# Reading an antibody interface with a response regulator

The target, a response regulator: MKVEQTNSSGSNRILLVDDEPDVIFTFKKGLEAHGYVVDAFKDPVLALSSFKPGIYDLLLLDVKMPQINGFQLYEKIKKIDSEVKACFITANEVYYESLREIFPTMDLDCYVKPIQIEDLVKHVKAELES

The starting antibody Fv: VH: EVQLVESGGGLVQPGRSLRLSCTASGFTFSDYEMDWVRQAPGKGLEWVAEIENIGENTHTEYAESVKGRFTISRDDSKSIVYLQMNSLRTEDTALYYCTRVYTDWNEDFFYRYMDVWGKGTTVTVSS VL: DIQMTQSPSSVSASVGDRVTITCRASQSIINFLNWYQQKPGKAPKLLIYKASTLQSGVPSRFSGSGSGTDFTLTISSLQPEDFASYFCQQSTTGKSTFGGGTKVEME

Folding the sequences together gives this model.
């Protein structure tokens, strides 16, 4: 069975922001192999300054980044694109439970570990389908 | 060296309009969220409005008490934030402060606080 | 909107007294709370952020504590320059709100 990489019916487009080149390379390739269109940035400031509302179905954001962390980046993007969903790349989920109470307009339910591609695609698919 | 200077306050009758200005200096103005906060005589602080550049977009938000009557705007080339106040009411009488909002970025979370305040400009709305 | 209830509204105290001011949020704000000091006739200035972190230049007699819904500002030994009004502010997303203020005045 061939994977339909360029003709996805959903045209799901993902914005990936992570300051680690290895994560960008691995995640972008893994997602593209499953038919997603991935725009990747290693600079969260550039990602924000070039962001266009209405074109992404999902933000895939590293939590720990210099200058703008992943939660701050999501909060700013939600102010100009209220429909976009997000998954966060982190090995430490401790903080996310508390953030839901403070950010009721943000969907903070999706977390992905930085090193497992199969886990990544599973979480991304589930978030896009919710 | 960081300064915020408000101007444009005065005495006006209910139903009239007034435009406040806040001139900023000593920092990269375009990088910061700017807010207006007011304080009625003998009362506490009330947040009024915010304006923030987000990429090429501008986000604004208003307190419910002023929504639809007040408009916040900014001119980054002049380092000025404005508050256009239309349909003024006696309950809008207050000292109006311009504030700079700092966002702390070096942790897993983000925190916002008003780290610089102007001295305020007085708006009095009375018949 | 998150409502902030601050108490007491005023307190009379003498130099050297320990002063405690409380602030309660209508829902959990974790530690997204700031404290401001406003001396008579002056603009407010930031005193504490993240519920317990002192702003640069703030004397160590000031401390903040609490998380969730209940927060406390403490002045361990009141000094003459501490007679002022104090305001808490929630700093979560959405619209900022302030507490009603606490005026600390000379007994």
């Amino acid at each position: 069975m061939k994977v339909e990489q360029t003709n996805s019916s959903g045209s799901n487009r993902i914005l990936l922001v992570d300051d680690e080149p290895d994560v960008i390379f691995t995640f972008k390739k893994g997602l593209e192999a499953h038919g997603y269109v991935v725009d990747a940035f290693k600079d969260p400031v550039l990602a924000l300054s070039s962001f266009k509302p209405g074109i992404y179905d999902l933000l895939l954001l590293d939590v720990k980044m210099p200058q703008i962390n992943g939660f701050q980046l999501y909060e700013k993007i939600k102010k100009i694109d209220s429909e976009v969903k997000a998954c966060f790349i982190t090995a430490n989920e401790v903080y996310y439970e508390s953030l839901r109470e403070i950010f009721p307009t943000m969907d903070l339910d999706c977390y992905v570990k930085p090193i497992q591609i199969e886990d990544l695609v599973k979480h991304v698919k589930a978030e896009l389908e919710s | 060296e960081v300064q915020l200077v408000e101007s444009g306050g005065g005495l006006v009758q209910p139903g009239r309009s007034l435009r406040l200005s806040c001139t900023a200096s000593g920092f990269t103005f375009s990088d910061y969220e700017m807010d207006w906060v007011r304080q009625a005589p003998g009362k506490g602080l009330e947040w009024v409005a915010e304006i923030e550049n987000i990429g090429e977009n501008t986000h604004t938000e208003y307190a419910e008490s002023v929504k639809g009557r007040f408009t916040i705007s900014r001119d980054d080339s002049k380092s000025i934030v404005y508050l256009q106040m239309n349909s003024l009411r006696t309950e809008d009488t207050a000292l109006y402060y311009c504030t700079r909002v700092y966002t702390d970025w070096n942790e897993d979370f983000f925190y916002r606080y008003m780290d610089v305040w102007g001295k305020g400009t007085t708006v009095t709305v009375s018949s | 909107d998150i409502q902030m209830t601050q108490s007491p509204s005023s307190v009379s105290a003498s130099v050297g007294d320990r002063v405690t001011i409380t602030c309660r949020a209508s829902q959990s704000i974790i530690n997204f709370l700031n404290w401001y000091q406003q001396k008579p006739g002056k603009a407010p200035k930031l005193l504490i952020y993240k519920a317990s972190t002192l702003q640069s230049g703030v004397p160590s007699r000031f401390s903040g504590s609490g998380s969730g819904t209940d927060f406390t500002l403490t002045i361990s030994s009141l000094q003459p320059e501490d007679f002022a009004s104090y305001f808490c502010q929630q700093s979560t997303t959405g619209k900022s709100t302030f507490g009603g203020g606490t005026k600390v005045e000379m007994e």

Binder residues are marked HC for heavy chain or LC for light chain, and numbering is sequential along each chain. The structures are modeled and the outcomes computed, so read every effect on binding as a prediction.

The site spans helices and loops of the target. At the start, target lysines K76 and K79 face the HC CDR2 loop. HC CDR3 lies across target Q67, I68, N69, F71 and Q72, while the LC meets target E75 and the hydrophobic pair I102 and F103. Each step changes the parent sequence, meaning the best design so far.

## The HC CDR3 loop

Problem 1: What happens with W to I at HC position 105, together with S to A at LC position 28?

Solution: The pair outperforms the start in silico and becomes the parent sequence. HC W105 rests against target Q67, I68 and Q72, whereas the smaller isoleucine only grazes Q67 and Q72. In LC CDR1, A28 brushes target I102 where serine has no stable contact. HC R112 also gains a salt bridge to target E75, which may offset the lost packing. Neither replacement can be credited alone.

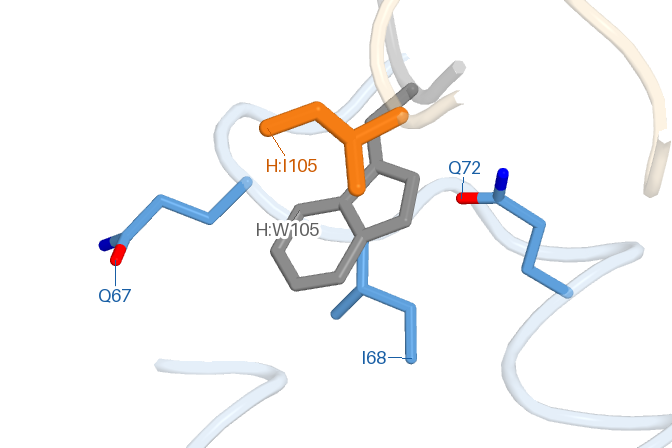
W to I at HC 105, with the old side chain gray, the new one orange, and target Q67, I68 and Q72 blue. Each close-up shows one of several predicted models, with close polar atoms joined by dashes; the text counts only contacts that most of the models share.

Problem 2: How does D to G at HC position 104 fare?

Solution: It is predicted to be strongly deleterious and is dropped. HC D104 has no lasting target contact, yet the variant cannot be placed reliably on the target. Contacts do not explain this; glycine may loosen a loop shape that aspartate supports.

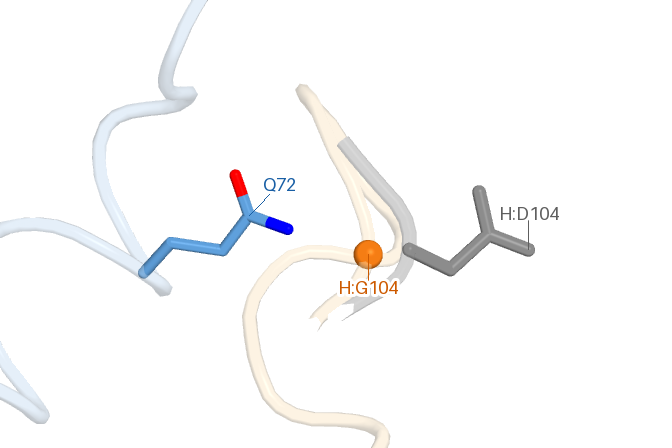
D to G at HC 104, overlaid on the parent pose near target Q72.

Problem 3: What follows from F to Q at HC position 110?

Solution: This replacement is expected to hurt, so phenylalanine stays. Its ring lies against target F71, Q72, E75 and F103, and glutamine keeps only Q72. The binder shifts: HC D108 loses its salt bridge to target K64, and HC F109 loses contact with target N69 and F71. A flexible polar side chain probably cannot supply the ring's broad packing surface.

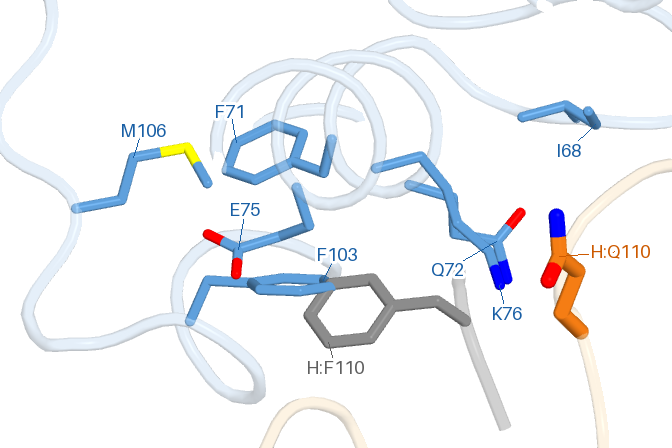
F to Q at HC 110, among target residues including F71, Q72, E75 and F103.

Problem 4: What is the effect of T to E at HC position 103?

Solution: It is predicted to be beneficial and joins the parent sequence. Threonine only skims target Q72, while the longer, negative glutamate forms a salt bridge with target K76. That attraction appears to outweigh the cost of approaching target E75, which is also negative.

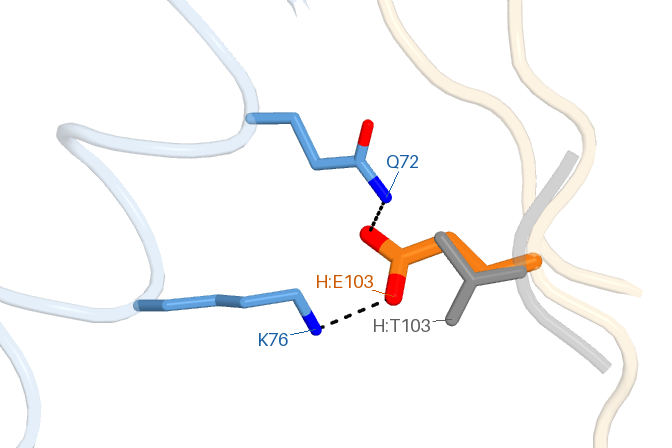
T to E at HC 103, with target Q72 and K76.

## Around the target's lysine pair

Problem 5: How do E to L at HC position 33 and G to S at HC position 55 fare together?

Solution: They underperform badly in silico and are discarded. In the parent, HC E33 of CDR1 has no persistent target contact, and HC G55 of CDR2 lightly touches target L48 and S49. The variant has no dependable pose, leaving the cause open. Either removing a charge or crowding the glycine position could contribute.

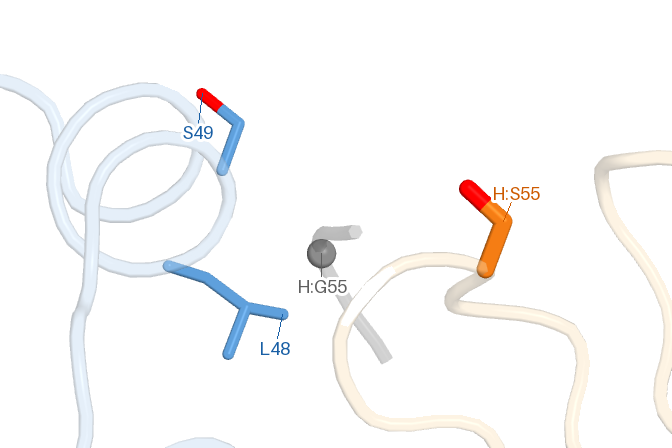
G to S at HC 55, overlaid on the parent pose beside target L48 and S49.

Problem 6: What about I to L at HC position 54 with H to Q at HC position 59?

Solution: The combination is expected to hurt greatly, and the parent sequence stands. HC I54 nestles against target K76, K79 and I80, but leucine meets target L48 instead. HC Q59 still contacts target K79, as histidine does, and HC E52 adds packing there. Isoleucine's branching may better fit the lysines' hydrocarbon stems, though this step cannot separate the two replacements.

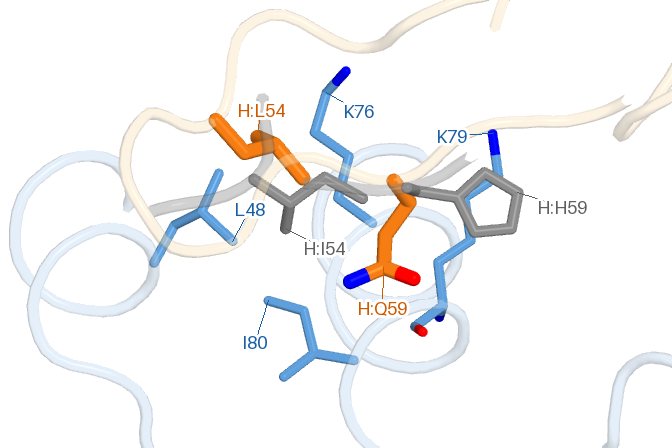
I to L at HC 54 and H to Q at HC 59, with target L48, K76, K79 and I80.

Problem 7: What results from E to Q at HC position 52 plus H to D at HC position 59?

Solution: The prediction is strongly deleterious, and neither is kept. In the parent, HC E52 forms salt bridges with target K76 and K79, and HC H59 leans on K79. The variant's placement is uncertain. Glutamine removes the bridging charge, and a short acid at HC 59 apparently does not compensate, or does harm of its own.

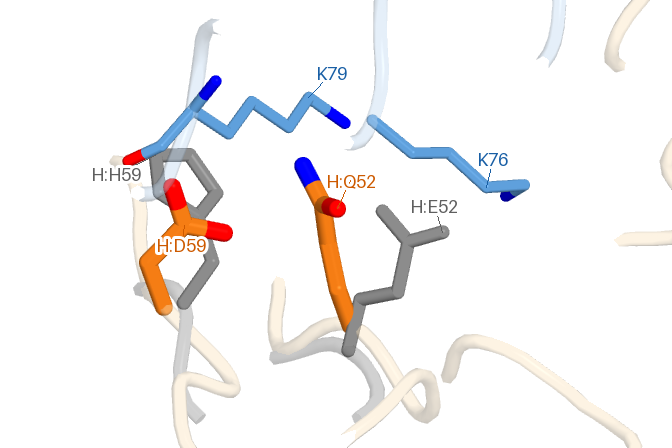
E to Q at HC 52 and H to D at HC 59, overlaid on the parent pose with target K76 and K79.

Problem 8: How does R to T at HC position 112 compare?

Solution: Threonine underperforms in silico, so arginine remains. This CDR3 arginine pairs with target E75 while sitting near the like charges of target K76 and K79. Threonine makes no consistent contact, and a backbone hydrogen bond to target N69 passes from HC F109 to HC D108. Here the salt bridge seems worth the nearby repulsion.

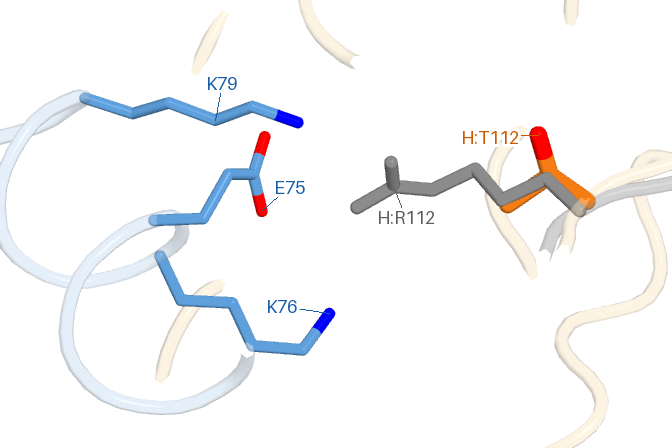
R to T at HC 112, with target E75, K76 and K79.

## The middle of HC CDR3 and the interface rim

Problem 9: What happens with I to W at HC position 105 and E to G at HC position 107?

Solution: Together they are expected to help, and both enter the parent sequence. HC 105 trades packing on target Q67 for I68. HC E107 only brushes target N69, whereas glycine makes a backbone hydrogen bond with target Q72.

The binder repositions. HC N57 and H59 gain hydrogen bonds to the target backbone at F51 and K79, respectively, and N57 also meets target P53. HC E103 escapes the like charge of target E75, while HC F109 gives up target N69 and F71. The benefit may come from this whole rearrangement, and cannot be assigned to one replacement.

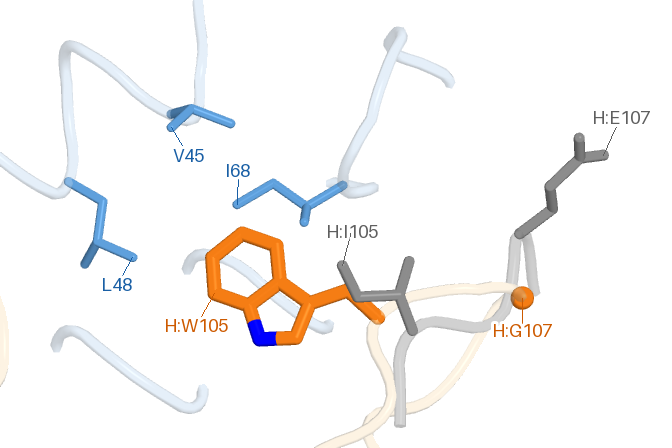
I to W at HC 105 and E to G at HC 107, with the old binder overlaid on the new pose near target V45, L48 and I68.

Problem 10: What do G to H at HC position 55 and Q to T at LC position 27 do?

Solution: The pair is predicted to be highly deleterious and is set aside. Where glycine grazes target S49, histidine presses against L48 and S49 and hydrogen-bonds to their backbone. LC 27 has no stable contact either way. The shifted binder gains a salt bridge from HC E50 to target K79, but HC I54 leaves target L48 and K76, and HC N57 loses its bond to target F51. The new contacts seem to displace more useful ones.

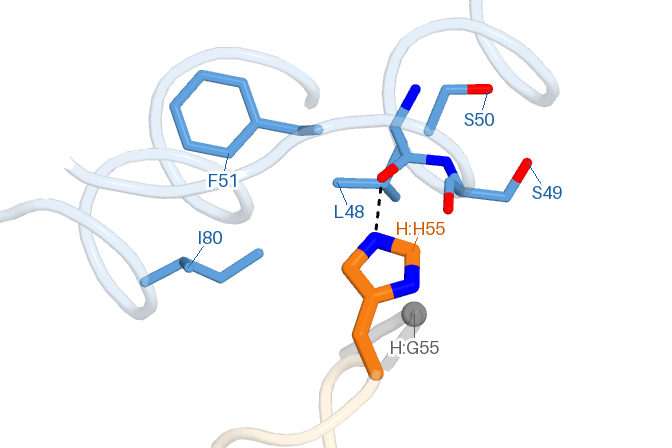
G to H at HC 55, with target L48, S49, S50, F51 and I80.

Problem 11: What is the effect of T to S at LC position 53?

Solution: It is predicted to be neutral, and the parent sequence keeps threonine. Neither side chain engages the target consistently from this LC CDR2 position, so losing a methyl group plausibly matters little.

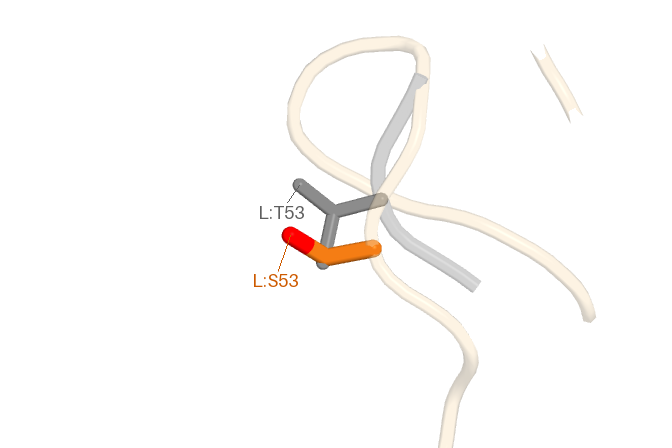
T to S at LC 53, with no target residue near enough to draw.

## HC loops beside target K76 and S49

Problem 12: How does E to Y at HC position 103 fare?

Solution: Tyrosine underperforms by a wide margin in silico and is not retained. It lies against target K76 but cannot reproduce glutamate's salt bridge. HC W105 gains contact with that lysine, while HC F110 loses target I68 and K76. Since glutamate also beats threonine, negative charge is probably what suits this position.

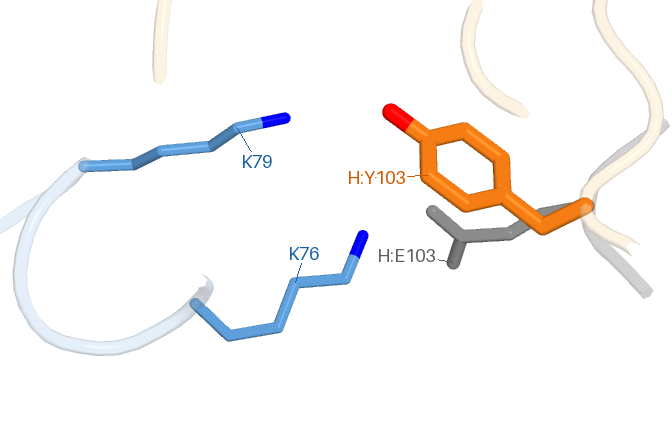
E to Y at HC 103, with target K76 and K79.

Problem 13: What follows from G to T at HC position 55 with E to Q at HC position 56?

Solution: These replacements are expected to hurt severely, so both are dropped. Each original residue just skims target S49, and no reliable pose emerges for the variant. Such light contacts explain little. The CDR2 turn may need glycine, although its serine, histidine and threonine variants each carry a second replacement.

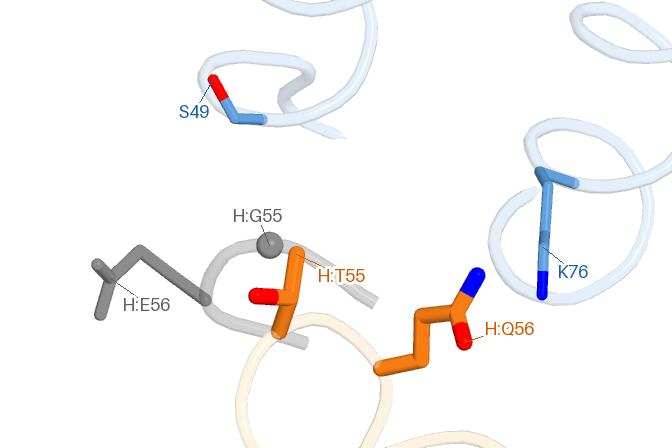
G to T at HC 55 and E to Q at HC 56, overlaid on the parent pose with target S49 and K76.

## HC CDR3 beside target N69 and Q72

Problem 14: What does G to A at HC position 107 do?

Solution: A large deleterious effect is predicted, and glycine stays. Its backbone hydrogen bond with target Q72 gives way to alanine's glancing contacts with target K64 and N69. As the binder moves, HC N57 loses target F51 and P53, and HC E103 again approaches target E75. Even a methyl group seems to disturb the parent's loop arrangement.

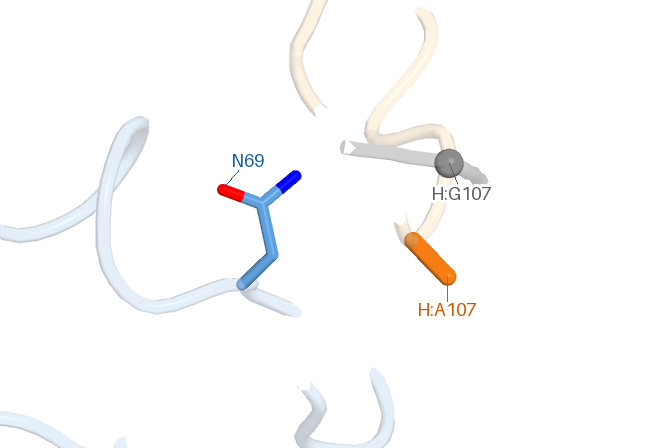
G to A at HC 107, with the old binder overlaid on the new pose near target N69.

Problem 15: How does G to T at HC position 107 compare with the parent sequence?

Solution: It underperforms sharply in silico and is discarded. The backbone hydrogen bond switches from target Q72 to N69, and the pose changes. HC E50 gains a salt bridge to target K79, but HC N57 again loses F51 and P53 on the target. Alanine and threonine together suggest that this pose depends on glycine's small size or backbone freedom.

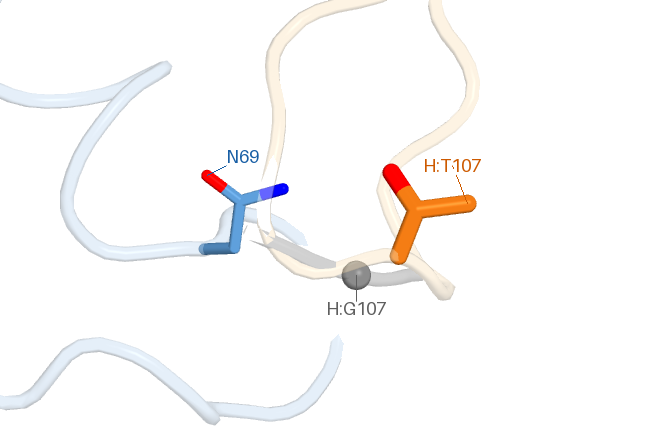
G to T at HC 107, with the old binder overlaid on the new pose near target N69.

Problem 16: What results from F to V at HC position 110?

Solution: Valine is expected to hurt greatly, leaving the parent sequence unchanged. Phenylalanine now spans target I68, Q72 and K76. Valine retains packing only on I68, adding backbone hydrogen bonds with target Q67 and Q72. The binder shifts, pulling HC I54 off target K76 and HC N57 off target F51 and P53. With glutamine also disfavored, the ring's size and shape likely matter beyond hydrophobicity alone.

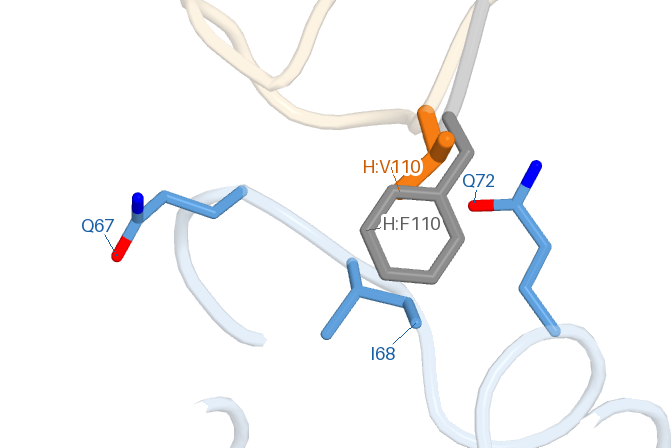
F to V at HC 110, with the old binder overlaid on the new pose near target Q67, I68 and Q72.

## What the target wants

The best design comes from step 9: VH: EVQLVESGGGLVQPGRSLRLSCTASGFTFSDYEMDWVRQAPGKGLEWVAEIENIGENTHTEYAESVKGRFTISRDDSKSIVYLQMNSLRTEDTALYYCTRVYEDWNGDFFYRYMDVWGKGTTVTVSS VL: DIQMTQSPSSVSASVGDRVTITCRASQAIINFLNWYQQKPGKAPKLLIYKASTLQSGVPSRFSGSGSGTDFTLTISSLQPEDFASYFCQQSTTGKSTFGGGTKVEME

It carries HC E103, HC G107 and LC A28, with HC 105 back at tryptophan. It far outperforms the start in silico, and its interface is modeled with confidence.

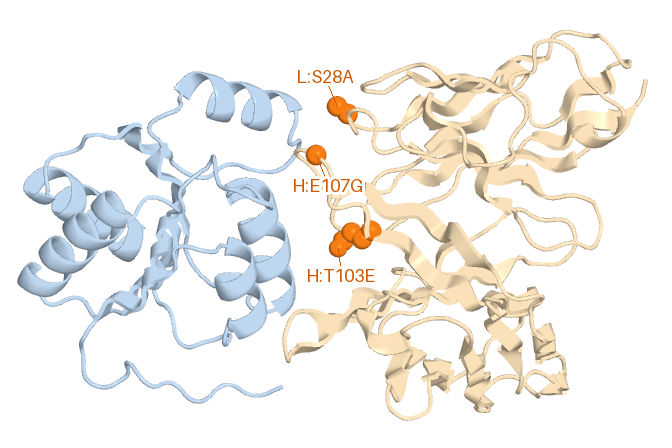
The final complex, with the target pale blue, the binder pale orange, and side chains that differ from the start as orange spheres.

The predictions favor acids facing the target's lysines: HC E52 pairs with K76 and K79, and HC E103 with K76. Beside them, hydrophobic HC I54 covers both lysines and target L48 and I80, while polar HC N57 and H59 bond to the target backbone.

In HC CDR3, they favor glycine at 107 and an aromatic ring at 110, against target I68, Q72 and K76. HC D108 hydrogen-bonds with target N69 and Y95. Hydrophobic HC F109 and LC I30 cover target I102, and LC T93 bonds to target E75, although these four binder positions are not varied.

The predictions argue against removing the lysine-facing acids, shrinking HC F110, or adding a side chain at HC 107 and, less certainly, HC 55. They also favor keeping HC D104 and R112, even though neither makes an attractive target contact in the final model.